Client: The target is an acyl carrier protein from Actinomycetes, or possibly one domain of it: MWDAQFEDILRGFLPFIEPDEELGADASLRDLGLDSLGTVELLALLEGTYGVRFVDDALTMETFATPATLWKTLTQMT

The starting binder is a nanobody: QVQLQESGGGLVQAGGSLRLSCAASGTISDLHIMGWYRQAPGKERELVAGIVRSGFTGYADSVKGRFTISRDNAKNTVYLQMNSLKPEDTAVYYCAVWGVDRYNGRRLVLYWGQGTQVTVSS

A model of the two together, with the target as the first chain:
């Protein structure tokens, strides 16, 4: 499972999640309101926060599909 | 210091195309986003498109499918190809470089261009 910092960052890009709603591992980030501009900014923020760089083949539609796939890809860059 | 210089604006008929360019003088961090904002008369400046150094792009819903952002890292230049232009695209378009503050998640625009007018007549 992901750490608290990751969840705090990610929730900031999900306007349709309620503050007390659980962020499920398989929840659709798109359905929770992540759009393409938000994805660009989320990528930049995660790279800065975790000190990593997402390489080209880590930047796929699957990577940004759910919290679990994003976290898995992020941890592979560390 | 980074300076941003836009070009390519002008007057065009609805349905037409324009290509904006933005050349940056100086070094931009890999952690920053380059892109375009626009401001129509009487409205707030809004984000239109952004691109990171790796080439990943994002667009406002109002322009998705019609606008394409790209960059040439060797020239330190970003382009906005604007197709199928509508009168509501009329605005001053600003090149910008920004990051996201890791403590509060807010945009931090570091550099603005002077702006270039785009006018779409019906």
């Amino acid at each position: 499972m992901w750490d608290a910092q990751f969840e705090d960052i990610l929730r900031g890009f999900l306007p349709f999640i309620e503050p007390d709603e659980e962020l499920g591992a398989d929840a659709s980030l798109r359905d929770l309101g992540l759009d393409s501009l938000g994805t660009v900014e989320l990528l930049a923020l995660l790279e800065g926060t975790y000190g990593v760089r997402f390489v080209d083949d880590a930047l796929t539609m699957e990577t940004f599909a759910t919290p679990a796939t994003l976290w898995k890809t992020l941890t592979q860059m560390t | 210091q980074v300076q941003l210089q836009e070009s390519g604006g002008g007057l065009v008929q609805a349905g037409g195309s324009l290509r904006l360019s933005c050349a940056a003088s100086g070094t931009i961090s890999d952690l920053h986003i380059m892109g375009w904002y626009r401001q129509a008369p009487g409205k707030e400046r809004e984000l239109v498109a952004g691109i990171v150094r790796s080439g990943f792009t994002g667009y406002a819903d109002s322009v998705k499918g019609r606008f394409t952002i790209s960059r040439d890292n060797a020239k330190n230049t970003v382009y906005l190809q604007m197709n199928s232009l509508k009168p509501e695209d009329t605005a001053v378009y600003y090149c910008a470089v920004w990051g996201v503050d890791r403590y509060n998640g807010r945009r931090l625009v570091l550099y603005w261009g002077q702006g270039t007018q785009v006018t779409v007549s019906s």

With each chain numbered sequentially, how does it sit?

Consultant: All structures and outcomes here are computed, by comparing predicted interfaces, rather than measured. The nanobody lies against a largely helical surface. In CDR1, Leu31 touches target Glu47 and Gly48, and Ile33 rests on target Val40, Glu41 and Ala44. In CDR2, Phe56 covers target Thr39, Val40, Leu43 and Leu59, while Tyr59 makes a backbone hydrogen bond to target Ser36. From CDR3, Trp98 hydrogen-bonds to target Glu41, Arg107 forms a salt bridge with it, and Val100 touches both it and target Leu45. In the framework, Leu47 meets target Leu37, while Asp61 and Lys64 sit near like charges, target Asp35 and Arg30.

Client: Binder Tyr59 has that bond to target Ser36. If we introduce Y59W, should we expect improvement?

Consultant: Yes, improvement is expected. Tryptophan keeps the bond and also leans against the serine, so its larger ring probably adds contact surface. This becomes the parent sequence, the best so far and the base for further mutations.

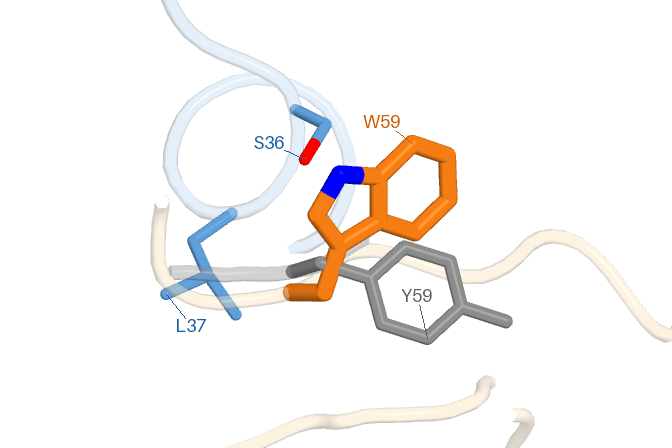
Y59W beside target Ser36 and Leu37, with the old side chain gray, the new one orange and target residues blue. In every panel, a dashed line is a polar contact in that particular model; only those that persist from model to model count as bonds in the text.

Client: Binder Leu31 touches target Glu47 and Gly48, Gly58 grazes target Ser36, Leu37 and Val40, and Arg107 pairs with target Glu41. What happens with L31E/G58E/R107P?

Consultant: Predicted binding gets much weaker, and the nanobody cannot be placed reliably. Crowding at 58 or losing the salt bridge could be responsible, but this trial cannot separate the mutations.

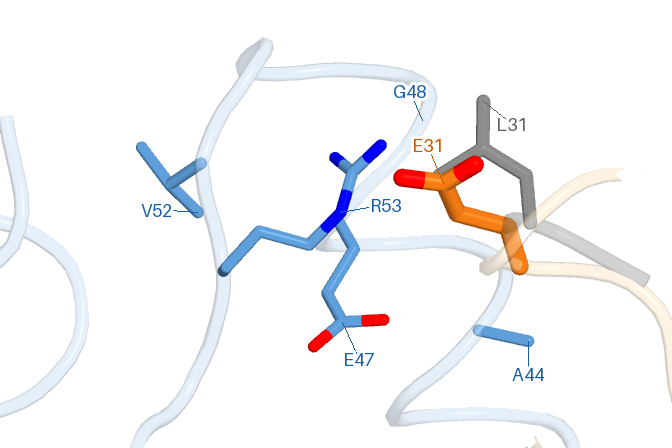
L31E near target Glu47, Gly48 and Arg53, with the variant laid onto the earlier pose.

Client: What is the expected affinity change for L31D alone, replacing that leucine against target Glu47 and Gly48?

Consultant: An increase. Asp31 forms a salt bridge with target Arg53, so a short acidic side chain seems to suit this polar spot better than a hydrophobic one. It joins Trp59 in the parent sequence.

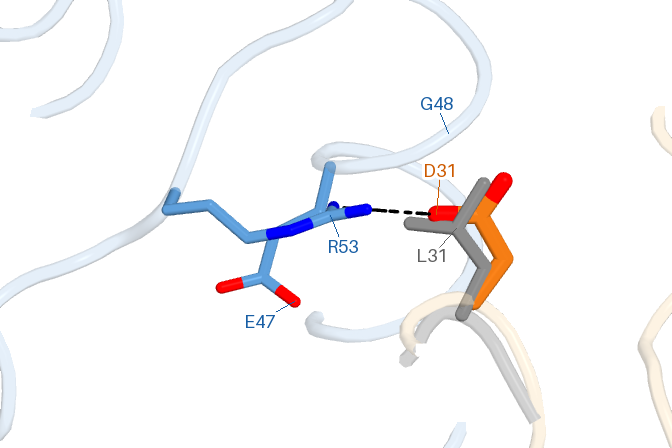
L31D with target Glu47, Gly48 and Arg53.

Client: Binder Val100 rests on target Glu41 and Leu45. Should V100Y improve things?

Consultant: No, expect a decline. Tyrosine reaches target Phe13, and binder Arg102 picks up target Ile9, but both of the valine's contacts disappear. The new ones apparently fail to compensate, so valine stays.

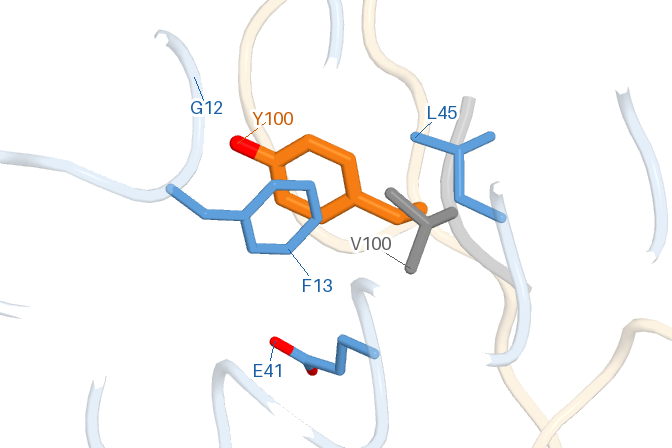
V100Y among target Phe13, Glu41 and Leu45.

Client: Asp30 in CDR1 only brushes target Arg53. What happens if we go with D30R?

Consultant: Modelled binding gets weaker. The new arginine lies against target Arg53, and two positive charges so close, with no compensating partner, probably repel.

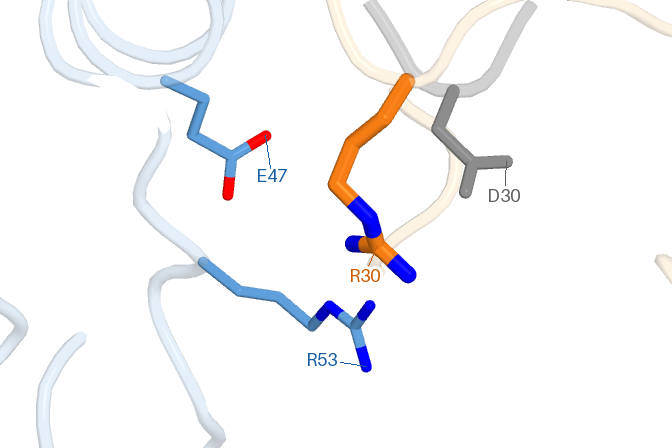
D30R near target Glu47 and Arg53.

Client: Asn104 in CDR3 has no lasting contact with the target. What affinity change is expected for N104G?

Consultant: None to speak of. The glycine just grazes target Gly12, and binder Val100 trades target Leu45 for Phe13. The asparagine seems to contribute little, and the parent sequence stands.

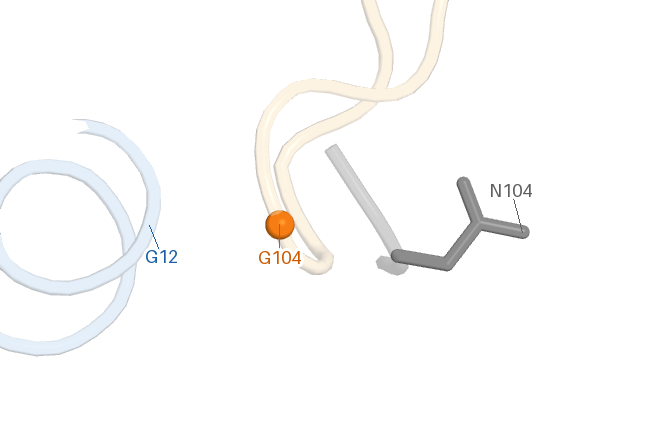
N104G near target Gly12, with the old binder laid onto the new pose.

Client: Binder Phe56 covers target Thr39, Val40, Leu43 and Leu59, Trp59 bonds to and leans on target Ser36, and Val100 touches target Glu41 and Leu45. Should we expect F56L/W59Y/V100R to help?

Consultant: Yes, the prediction improves. Arg100 lies against target Phe13 and Glu41 and makes a salt bridge with the latter, while binder Arg107 keeps its own bridge but loses its packing there. Leu56 retains all its partners except target Leu59, and Tyr59 keeps only the backbone bond. The added charge pair is a plausible cause, though no mutation is isolated. All three enter the parent sequence, alongside Asp31.

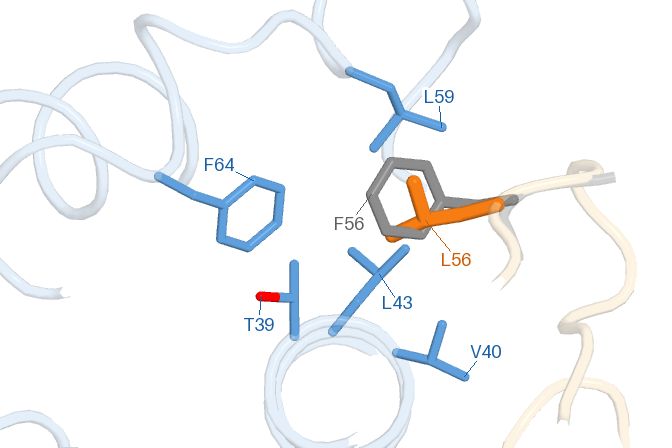
F56L with target Thr39, Val40, Leu43 and Leu59.

Client: Now binder Tyr59 bonds to target Ser36, Arg100 touches target Phe13, and both Arg100 and Arg107 pair with target Glu41. What happens with Y59D/R100L/R107Y?

Consultant: Predicted binding falls sharply. Asp59 preserves the backbone bond, Leu100 meets target Leu45, and Tyr107 rests on target Glu41 and hydrogen-bonds to its backbone. Both salt bridges to that glutamate are gone, which likely matters, though the change at 59 may contribute.

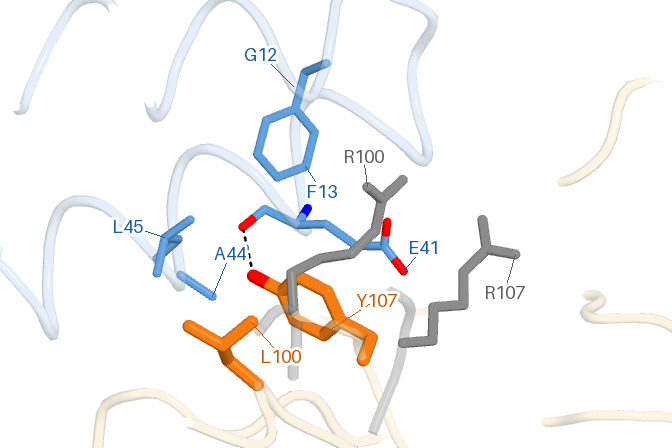
R100L and R107Y near target Phe13, Glu41 and Leu45.

Client: Arg102 in CDR3 sits against target Ile9. What is the expected affinity change for R102K?

Consultant: Essentially none. Lysine settles against target Leu45 instead, apparently exchanging one hydrophobic contact for a comparable one. Arginine stays.

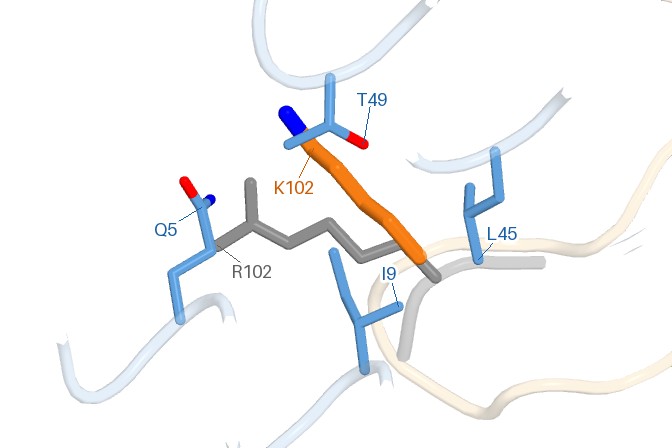
R102K near target Ile9 and Leu45.

Client: In the current parent sequence, Asp30 lightly touches target Glu47 and Arg53. Would D30R be expected to help here?

Consultant: No, expect no meaningful change. Arg30 is again close to target Arg53, but now also forms a salt bridge with target Glu47. Attraction may offset repulsion this time, which would explain the difference from the earlier trial.

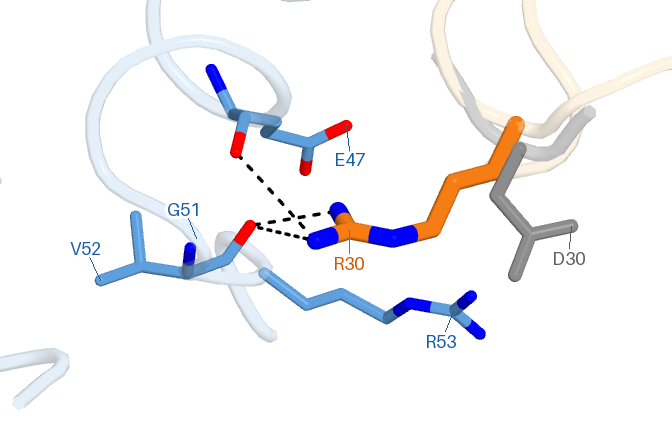
D30R with target Glu47 and Arg53.

Client: Binder Asp31 touches target Gly48 and pairs with target Arg53, Arg100 meets target Phe13, and Arg100 and Arg107 pair with target Glu41. What happens with D31L/R100V/R107Y?

Consultant: Binding is predicted to be far weaker, and the nanobody shifts. Leu31 and Val100 find no steady partner, and Tyr107 only skims target Gly48. Binder Trp98 loses its bond to target Glu41, and Leu56 leaves target Leu43. Binder Leu47 now meets target Glu41, and Asp61 approaches the like-charged target Asp35. Removing three salt bridges together probably leaves too little to anchor the pose.

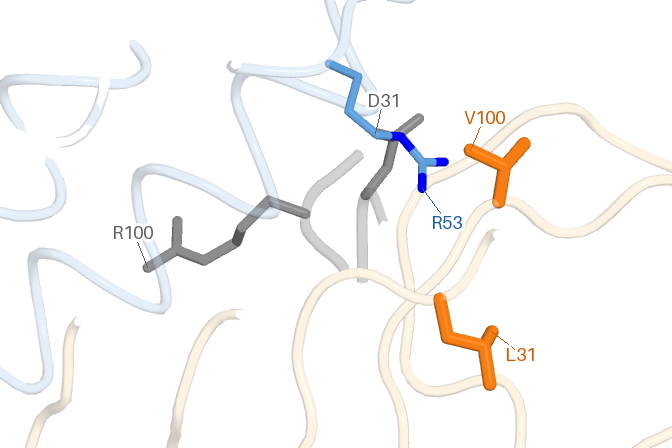
R100V and D31L with target Arg53, the old binder laid onto the new pose.

Client: What affinity change is expected for D31L alone, replacing the residue that touches target Gly48 and pairs with target Arg53?

Consultant: A large decrease, again with a shifted pose. Leu31 holds no contact, and binder His32 instead bonds to target Glu47 and rests on target Arg53. Binder Ile33 slides from target Val40 and Glu41 to Leu43, and Leu56 also loses target Val40. This isolates Asp31, whose salt bridge seems to hold this parent sequence in register, although the starting design manages a similar pose with leucine.

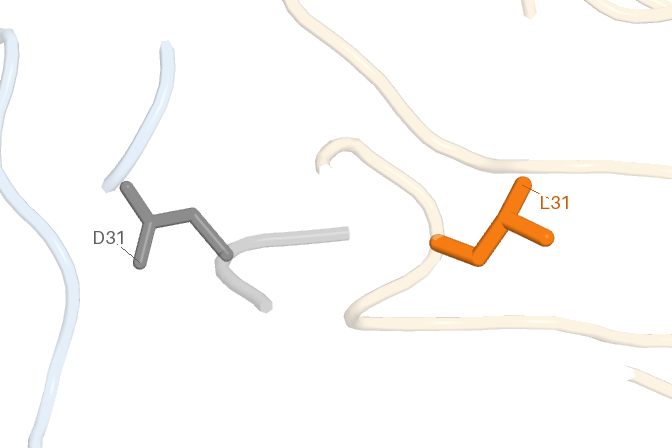
D31L, with the old binder laid onto the new pose and no target residue close enough to draw.

Client: Back to binder Arg102, against target Ile9. Should we expect R102M to improve the binder?

Consultant: No, expect much the same. Methionine makes only glancing contact with target Gln5, Ile9, Leu45 and Thr49. With the lysine result, this suggests the position accepts various long side chains and needs no charge.

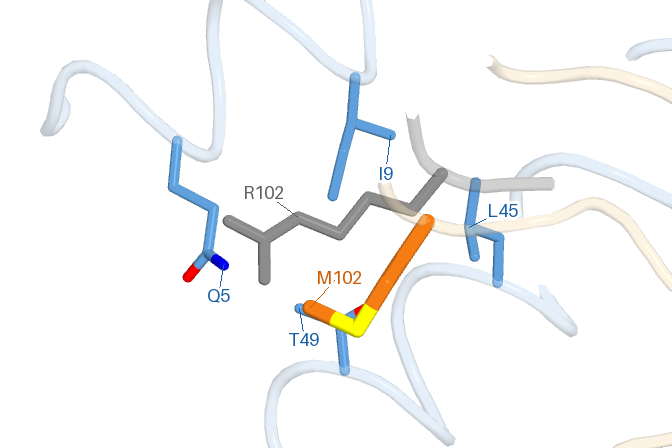
R102M among target Gln5, Ile9, Leu45 and Thr49.

Client: His32 in CDR1 has no steady partner in the parent sequence. What happens with H32Y?

Consultant: Nothing really; predicted binding is roughly unchanged. Tyrosine finds no partner either, so the swap probably goes unnoticed by the target.

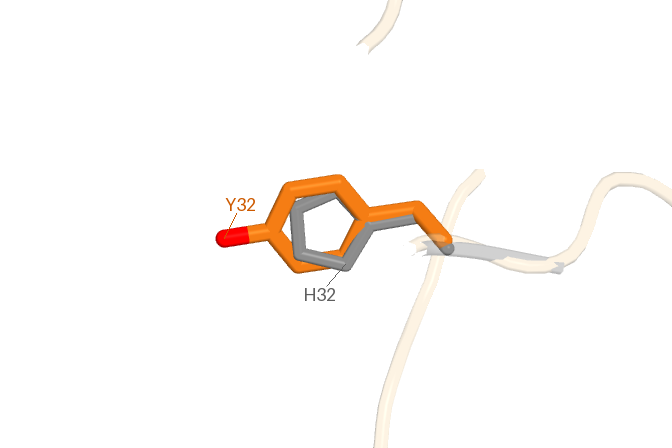
H32Y, with no target residue near enough to show.

Client: Gly58 in CDR2 just brushes target Ser36, Leu37 and Val40. What is the expected affinity change for G58H?

Consultant: A steep decrease, with no dependable binding pose. Glycine has no side chain, which probably lets this part of the nanobody approach the target helix closely. A ring would have little room there.

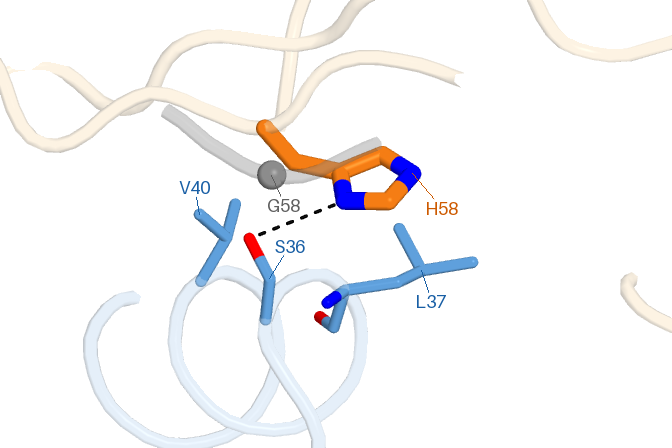
G58H beside target Ser36, Leu37 and Val40.

Client: Binder Asp31 meets target Gly48 and Arg53, Gly58 skims target Ser36, Leu37 and Val40, and Arg102 touches target Ile9. Should we expect improvement from D31Y/G58K/R102Y?

Consultant: No, expect a severe decline, with the placement again uncertain. The blame cannot be divided, but losing the acid at 31 and adding bulk at 58 each resemble a single mutation with a heavy predicted cost.

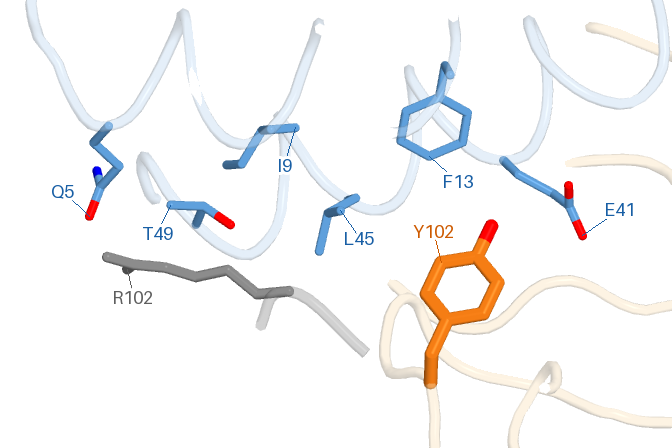
R102Y near target Ile9, Phe13 and Leu45, with the variant laid onto the earlier pose.

Client: Binder Ile33 rests on target Val40, Glu41 and Ala44. What happens if we go with I33N?

Consultant: Modelled binding gets much weaker, and no convincing pose emerges. Asparagine is similar in size but polar, so it likely cannot replace isoleucine's hydrophobic fit against the valine and alanine.

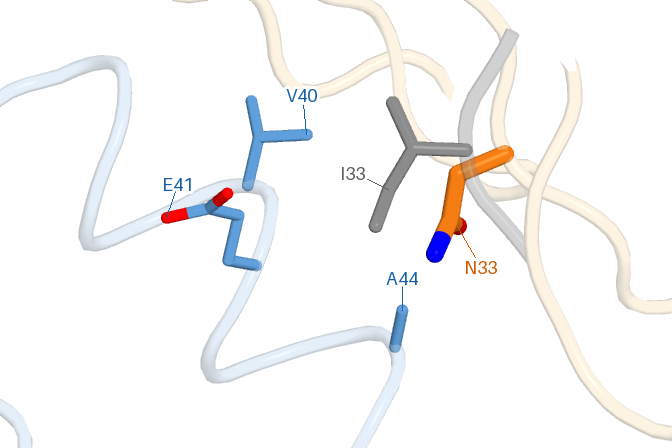
I33N by target Val40, Glu41 and Ala44, with the variant laid onto the earlier pose.

Client: Which design comes out best overall?

Consultant: The one carrying L31D/F56L/V100R, with position 59 back to tyrosine. Its interface is confidently modelled, and it is predicted to bind far better than the start: QVQLQESGGGLVQAGGSLRLSCAASGTISDDHIMGWYRQAPGKERELVAGIVRSGLTGYADSVKGRFTISRDNAKNTVYLQMNSLKPEDTAVYYCAVWGRDRYNGRRLVLYWGQGTQVTVSS

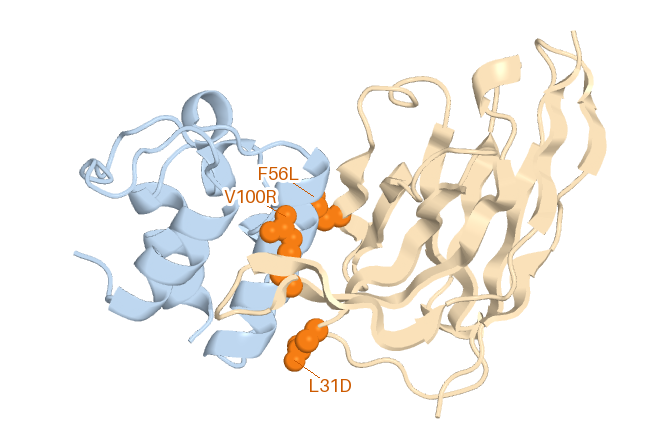
The whole final complex, with the target pale blue, the binder pale orange and side chains that differ from the start as orange spheres.

Client: So what does this target want from a binder?

Consultant: The predictions favor a hydrophobic center flanked by matched charges. The center uses binder Ile33 against target Val40 and Ala44, Leu56 against target Thr39, Val40 and Leu43, and Leu47 against target Leu37. On one side, binder Asp31 pairs with target Arg53. On the other, Arg100 and Arg107 pair with target Glu41, supported by Trp98's hydrogen bond, though neither arginine's role is isolated.

Binder position 59 keeps its backbone bond to target Ser36 with tyrosine, tryptophan or aspartate, and both aromatic residues appear in improved designs. Positions 32, 102 and 104 tolerate their single substitutions without gain, and arginine at 30 is at best neutral. The predictions argue against bulk in place of Gly58, a polar residue at 33, tyrosine at 100, losing the acid at 31, or stripping both arginines from around target Glu41.